Q: How can a nanobody grip a site that combines an aspartate-rich loop, a hydrophobic patch on neighbouring strands and the polar end of a helix? The target is a group I intron-associated PD-(D/E)XK endonuclease from Staphylococcaceae.

Target: MAHESTLTGGVSEHLATAMLLSNGFSVFHAAVPEVYDLIVVGKDDDGDNVVFTVQVKTVKIRSDREGQVVIKGANSNGVPYSRKDVDYIFGVHLDSNTGYLIPNNEQSEYWAMDFETARTKWTEYSL

Starting nanobody: QVQLVETGGGLVQAGGSLRLSCAASGRSISGYAMAWFRQAPGTEREFVALIKWKGNTHYADSVKGRFVISRDNDKNMAYLQMNSLKSEDTAIYYCGAGDRLMRSYYDSPLRYAYWGQGTQVTVSS

Folding the sequences together gives this model.
């Protein structure tokens, strides 16, 4: 039986897939464990082809930080993902079914003061 | 990382022209949207112009028809041609680089991950 955090991560990964599919991207899951969770194929806002790798993370609301919207950018060992392996972090907020596509800047953490700021700072997707 | 350096600022009389340059290093700008923002004392950074990696442009209403943004990906440069300058154009001008997958909020400084140090433009009457 999977650990609770593994189940939560699986839910976030499937929601990220659904959000991206509903927005016109094709999404490919890794057949074996990889540094990234998804390969995403589609078109950018100018209509040009794009292919990018995505690591999916579950958004956390930090009540101890005045409600900051926080997404991890690092693996379980605290090491930030390399831009060679991961193009974007996709943060899923489970309560609102909202996702944030964040360019990987090799940071351990990404945050915004609130959801209004998050929507401005990062590209937002929803179902 | 992308490093950005602005040049070309200075003192100019109203009605005059200046051309700002933004030299990038560390990475090619061909995968980035490039923008100019400006900041006068006591104000927040204000959007001026954006050029996407394929050349599509957006301008603030206050500069439309007077300013032209351009890019030269081979030289790793972005430019802002400023014509018919007015005293209200006086500010520090910043070059910013934003993500290729940007869809909205391009007039917010929050969308841009890399910034130069700024170059002062002063328009005297």
């Amino acid at each position: 039986m999977a650990h609770e955090s593994t189940l939560t991560g699986g839910v976030s990964e499937h929601l990220a897939t659904a959000m991206l599919l509903s927005n016109g991207f094709s999404v490919f899951h890794a057949a074996v464990p990889e540094v990234y969770d998804l390969i995403v194929v589609g078109k950018d806002d100018d209509g040009d082809n794009v292919v990018f790798t995505v690591q999916v993370k579950t958004v956390k609301i930090r009540s101890d930080r005045e409600g900051q919207v926080v997404i991890k950018g690092a693996n379980s060992n605290g090491v930030p993902y390399s831009r060679k392996d991961v193009d974007y972090i996709f943060g899923v907020h489970l309560d609102s079914n909202t996702g944030y596509l964040i360019p990987n800047n090799e940071q351990s953490e990404y945050w915004a003061m609130d959801f209004e700021t998050a929507r401005t700072k990062w590209t937002e997707y929803s179902l | 990382q992308v490093q950005l350096v602005e040049t070309g600022g200075g003192l100019v009389q109203a009605g005059g022209s200046l051309r700002l340059s933004c030299a990038a290093s560390g990475r090619s700008i061909s995968g980035y949207a490039m923008a100019w923002f400006r900041q006068a004392p006591g104000t927040e950074r204000e959007f001026v112009a954006l050029i996407k990696w394929k050349g599509n442009t957006h301008y603030a209403d206050s500069v439309k028809g007077r300013f032209v943004i351009s890019r030269d990906n081979d030289k790793n440069m972005a430019y802002l041609q400023m014509n018919s300058l007015k005293s209200e154009d006086t500010a520090i001008y910043y070059c910013g680089a934003g993500d290729r997958l940007m869809r909205s909020y391009y007039d917010s400084p929050l969308r841009y991950a890399y910034w130069g140090q700024g170059t002062q433009v002063t328009v005297s009457s």

A: It has to compensate for the water it strips from polar groups while fitting the nonpolar surface. Every structure and effect on binding here is a computed estimate, plausible but unmeasured.

Q: Binder L101 rests against target D44, V50, F52, Y88 and the target's own L101; binder L110 meets target T120 and K121. Does L101P+L110H weaken or strengthen the association?

A: It greatly weakens the predicted association, leaving no reliable pose. Proline may distort CDR3 at the hydrophobic patch, though histidine could contribute.

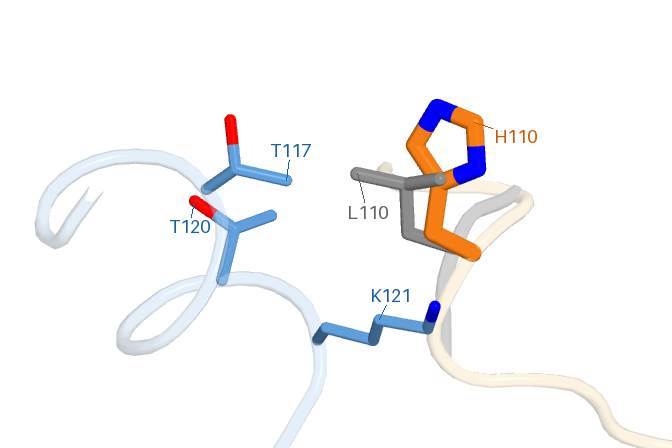
L110H overlaid on the earlier pose, with the old side chain gray, the new one orange, and target T117, T120 and K121 blue. Dashes in these pictures mark polar contacts in a single prediction; the discussion ignores those that don't recur across predictions.

Q: Binder R100 forms a salt bridge with target D44 and hydrogen-bonds to the N49 backbone, while binder M102 grazes target D45 and T123. Is binding diminished in R100V+M102A+L110Y?

A: Yes, sharply in the prediction, with no dependable placement. Losing the charge pair is one possible cause.

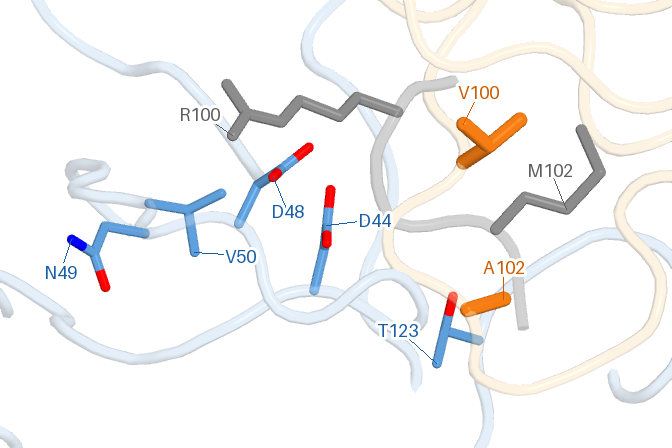
R100V+M102A near target D44, N49, V50 and T123.

Q: Binder K54 pairs with target D48, and binder Y105 lies against target R119 and T120. How does K54R+Y105F change affinity?

A: It raises predicted affinity, making this the working design. Both residues keep their contacts, while binder K52 gains target D46 and binder R103 hydrogen-bonds to target N23. These indirect gains may explain it.

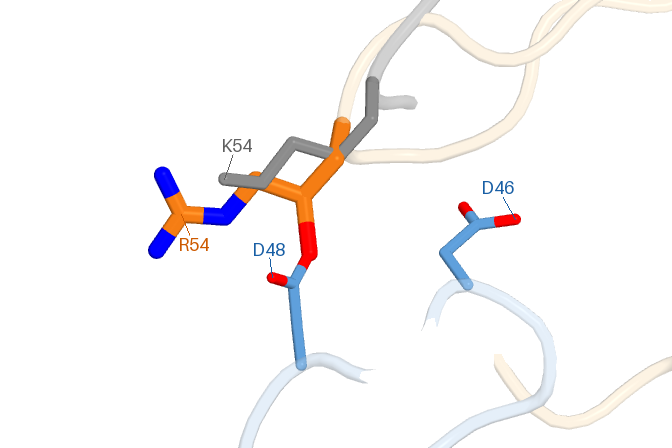
K54R beside target D46 and D48.

Q: Binder R103 also touches target D45, T123, Y125 and the E124 backbone; binder S108 skims target T120. Does R103Y+S108K weaken or strengthen the association?

A: Neither, as modelled, so the working design stands. Tyrosine keeps target D45 and T123, and lysine settles against T120. Gains elsewhere may offset lost salt bridges to target D44 and D48.

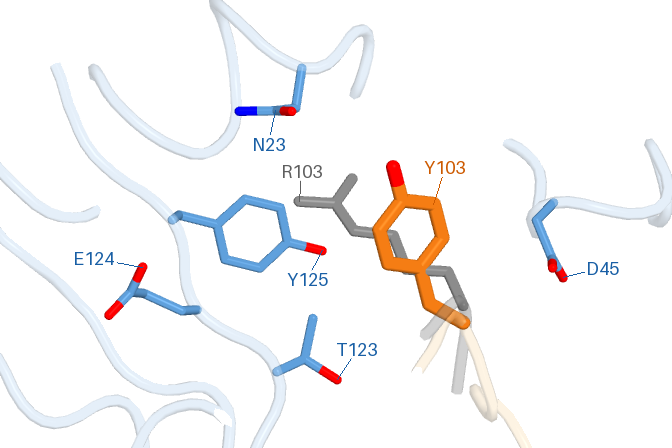
R103Y among target N23, D45, T123, E124 and Y125.

Q: Binder R111 lies against target K121 and W122, hydrogen-bonding to T123 and the K121 backbone. Is binding diminished in L101G+R111K, which also replaces the leucine on the hydrophobic patch?

A: Yes, predicted binding falls steeply, and no clear pose emerges. Glycine cannot cover the patch, and lysine may miss arginine's hydrogen bonds.

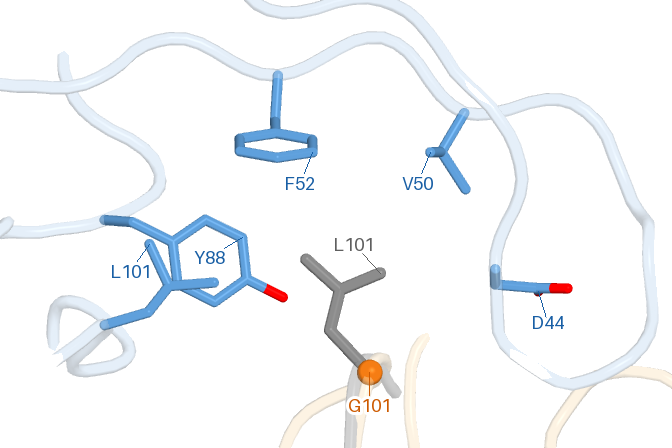
L101G overlaid on the earlier pose, with target V50, F52, Y88 and L101.

Q: Binder W53 touches target D48, and binder N56 hydrogen-bonds to target D46. How does W53N+N56H+R111I change affinity?

A: It probably lowers it greatly, with the modelled placement uncertain. Isoleucine's side chain cannot hydrogen-bond, although the CDR2 swaps may also matter.

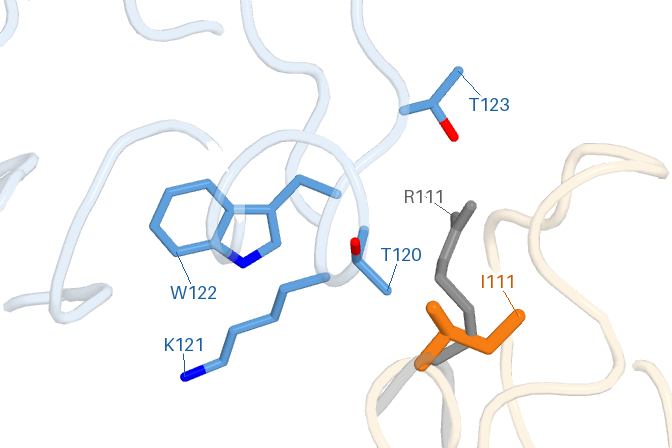
R111I overlaid on the earlier pose, with target T120 through T123.

Q: Binder R54 pairs with target D48, and binder R111 holds the helix end. Does R54N+R111M weaken or strengthen the association?

A: It is predicted to weaken it severely, without a trustworthy pose. Methionine is long but lacks arginine's hydrogen-bond donors, and asparagine gives up a salt bridge; either could be responsible.

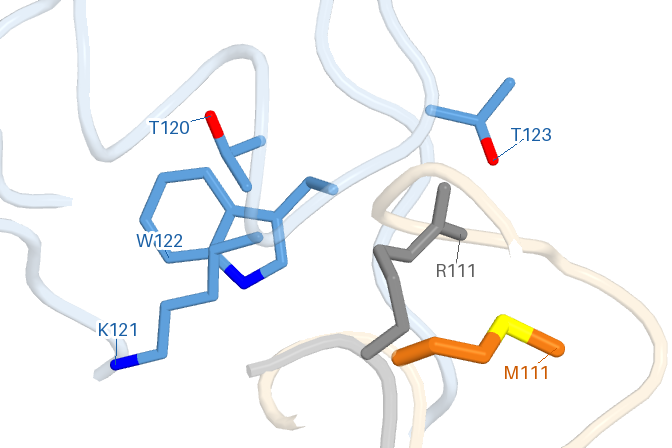
R111M overlaid on the earlier pose, with target T120 through T123.

Q: R100A+R111Y replaces the arginines facing target D44 and the helix end. Is binding diminished?

A: Yes, heavily, according to the prediction, which offers no convincing complex. Removing polar anchors from two parts of the site is a plausible reason.

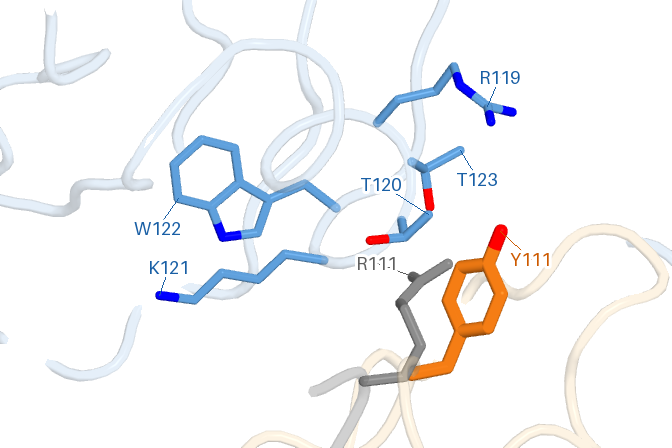
R111Y beside target R119 through T123.

Q: Binder F105 rests on target R119 and T120, while binder R103 and R111 both reach target T123. How does R103I+F105E+R111I change affinity?

A: Expected affinity drops a long way, and the pose is unresolved. Both arginines' hydrogen bonds are forfeited, and burying glutamate may add a cost.

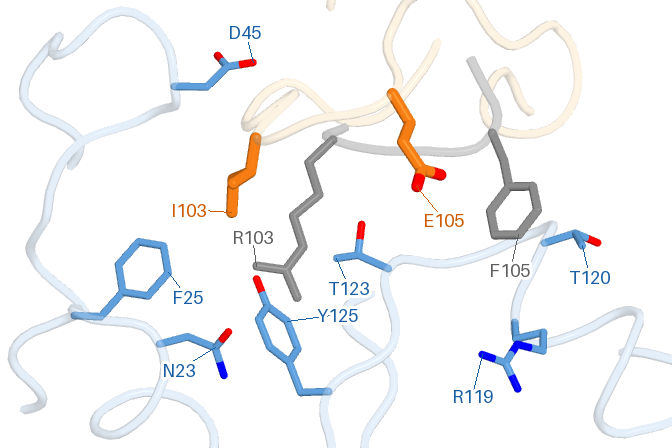
R103I+F105E with target N23, D45, R119, T120 and Y125.

Q: Binder K52 pairs with target D45 and touches D46; binder A113 brushes target N105. Does K52H+A113H weaken or strengthen the association?

A: Neither, in the prediction, so these swaps are dropped. Binder H52 touches both aspartates without the salt bridge, and H113 grazes target P103. New CDR2 hydrogen bonds may balance the losses.

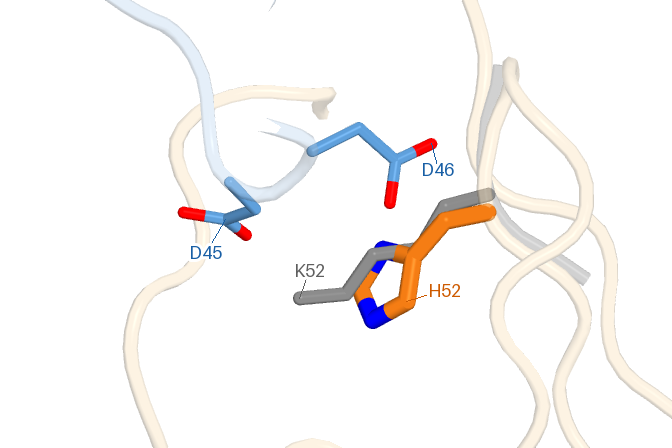
K52H beside target D45 and D46.

Q: R54K+L101F restores lysine opposite target D48 and enlarges the residue on the hydrophobic patch. Is binding diminished?

A: Yes, computed binding is diminished. Lysine keeps its salt bridge, and phenylalanine adds target F25 and T123 while losing V50. Binder K52, W53 and R100 each lose a contact around the acidic loop, so the ring may unsettle its surroundings.

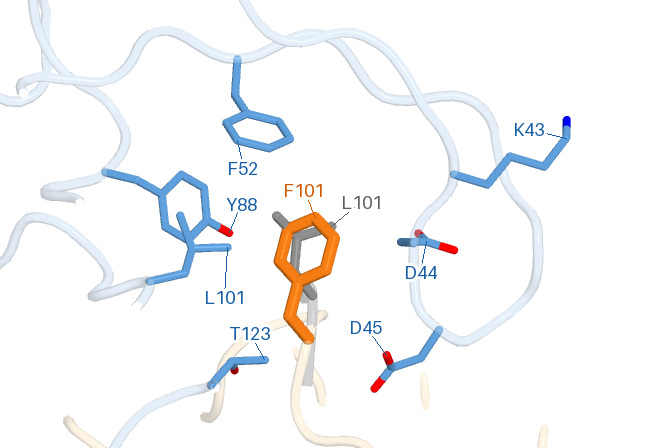
L101F among target D44, F52, Y88, L101 and T123.

Q: Binder W53 leans on target D48, binder L101 covers the patch, and binder R103 reaches target N23 and Y125. How does W53L+L101F+R103S change affinity?

A: It raises predicted affinity, and this becomes the working design. Phenylalanine again reaches target F25, while the leucine and serine hardly make contact. Binder M102's backbone now hydrogen-bonds to target D45, and binder R111 to the target T120 backbone. Smaller side chains may help accommodate the ring, though this variant also retains R54.

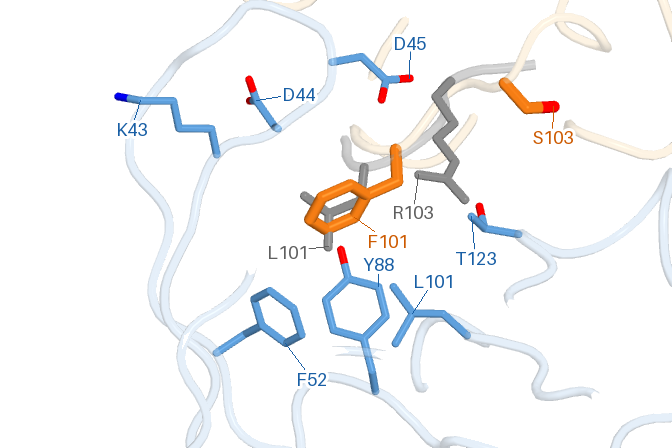
L101F+R103S with target D44, D45, F52, Y88 and T123.

Q: Binder Y32 only brushes target R83, while binder R111 hydrogen-bonds to target T123 and the T120 and W122 backbones. Does Y32N+R111F weaken or strengthen the association?

A: It weakens the modelled association drastically, leaving no credible pose. Since Y32 makes so little contact, the arginine's lost hydrogen bonds are the likelier cause.

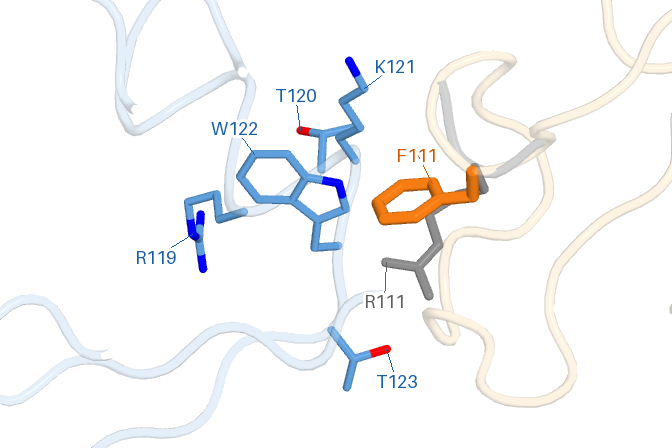
R111F overlaid on the earlier pose, with target R119 through T123.

Q: Binder Y32 sits by target R83, binder R54 pairs with target D48, and binder F105 touches target T120. Is binding diminished in Y32W+R54Y+F105Y?

A: Yes, it is predicted to be weaker. Binder W32 finds no stable partner, and Y54 touches target D48 without a salt bridge. That loss may outweigh the contact binder Y105 gains with target R119.

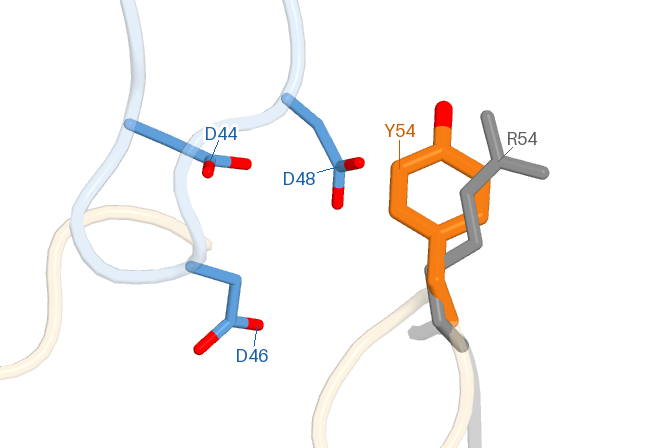
R54Y near target D44, D46 and D48.

Q: Binder K52 now pairs with target D46, and binder A113 still skims target N105. How does K52T+A113L change affinity?

A: It raises computed affinity, and both swaps are kept. Threonine hydrogen-bonds to target D46, and leucine rests on target P103, plausibly adding nonpolar contact while the aspartate stays satisfied.

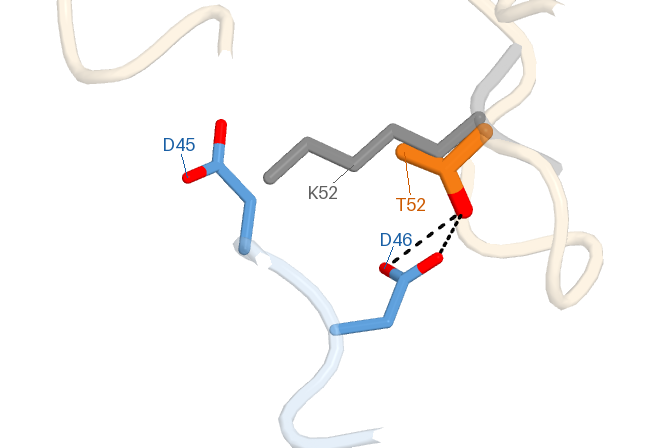
K52T beside target D45 and D46.

Q: Which design comes out best overall?

A: The one carrying K52T+W53L+K54R+L101F+R103S+Y105F+A113L, which has a confidently modelled interface and is predicted to bind far better than the start.

Its sequence: QVQLVETGGGLVQAGGSLRLSCAASGRSISGYAMAWFRQAPGTEREFVALITLRGNTHYADSVKGRFVISRDNDKNMAYLQMNSLKSEDTAIYYCGAGDRFMSSFYDSPLRYLYWGQGTQVTVSS

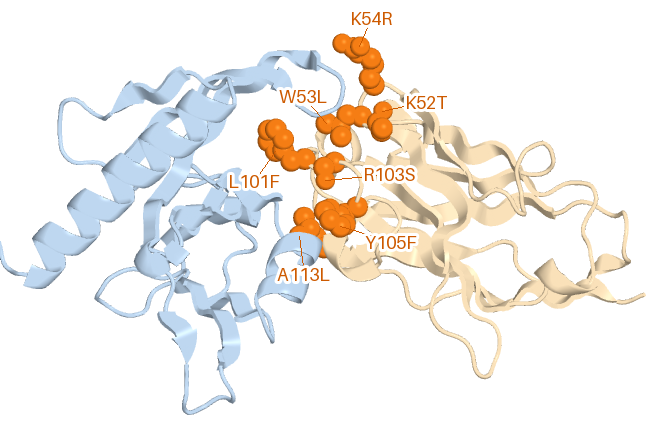
The whole final complex, with the target pale blue, the binder pale orange and side chains differing from the start as orange spheres.

Q: What does this target want from a binder?

A: The predictions favor a hydrophobic residue at binder position 101, over target F52, Y88 and L101: leucine, or phenylalanine when accompanied by L53, R54 and S103. They favor arginine at 111 to hydrogen-bond with the helix end, and binder R100 and R54 to pair with target D44 and D48. Neutral threonine suffices at binder 52, so not every aspartate needs an opposing charge. Nonpolar binder F105, L110 and L113 cover target T120, K121 and P103.

They argue against proline or glycine at 101 and against replacing R100, L110 or R111. Every such variant is predicted to bind far worse, although each carries other swaps, so no single effect is isolated.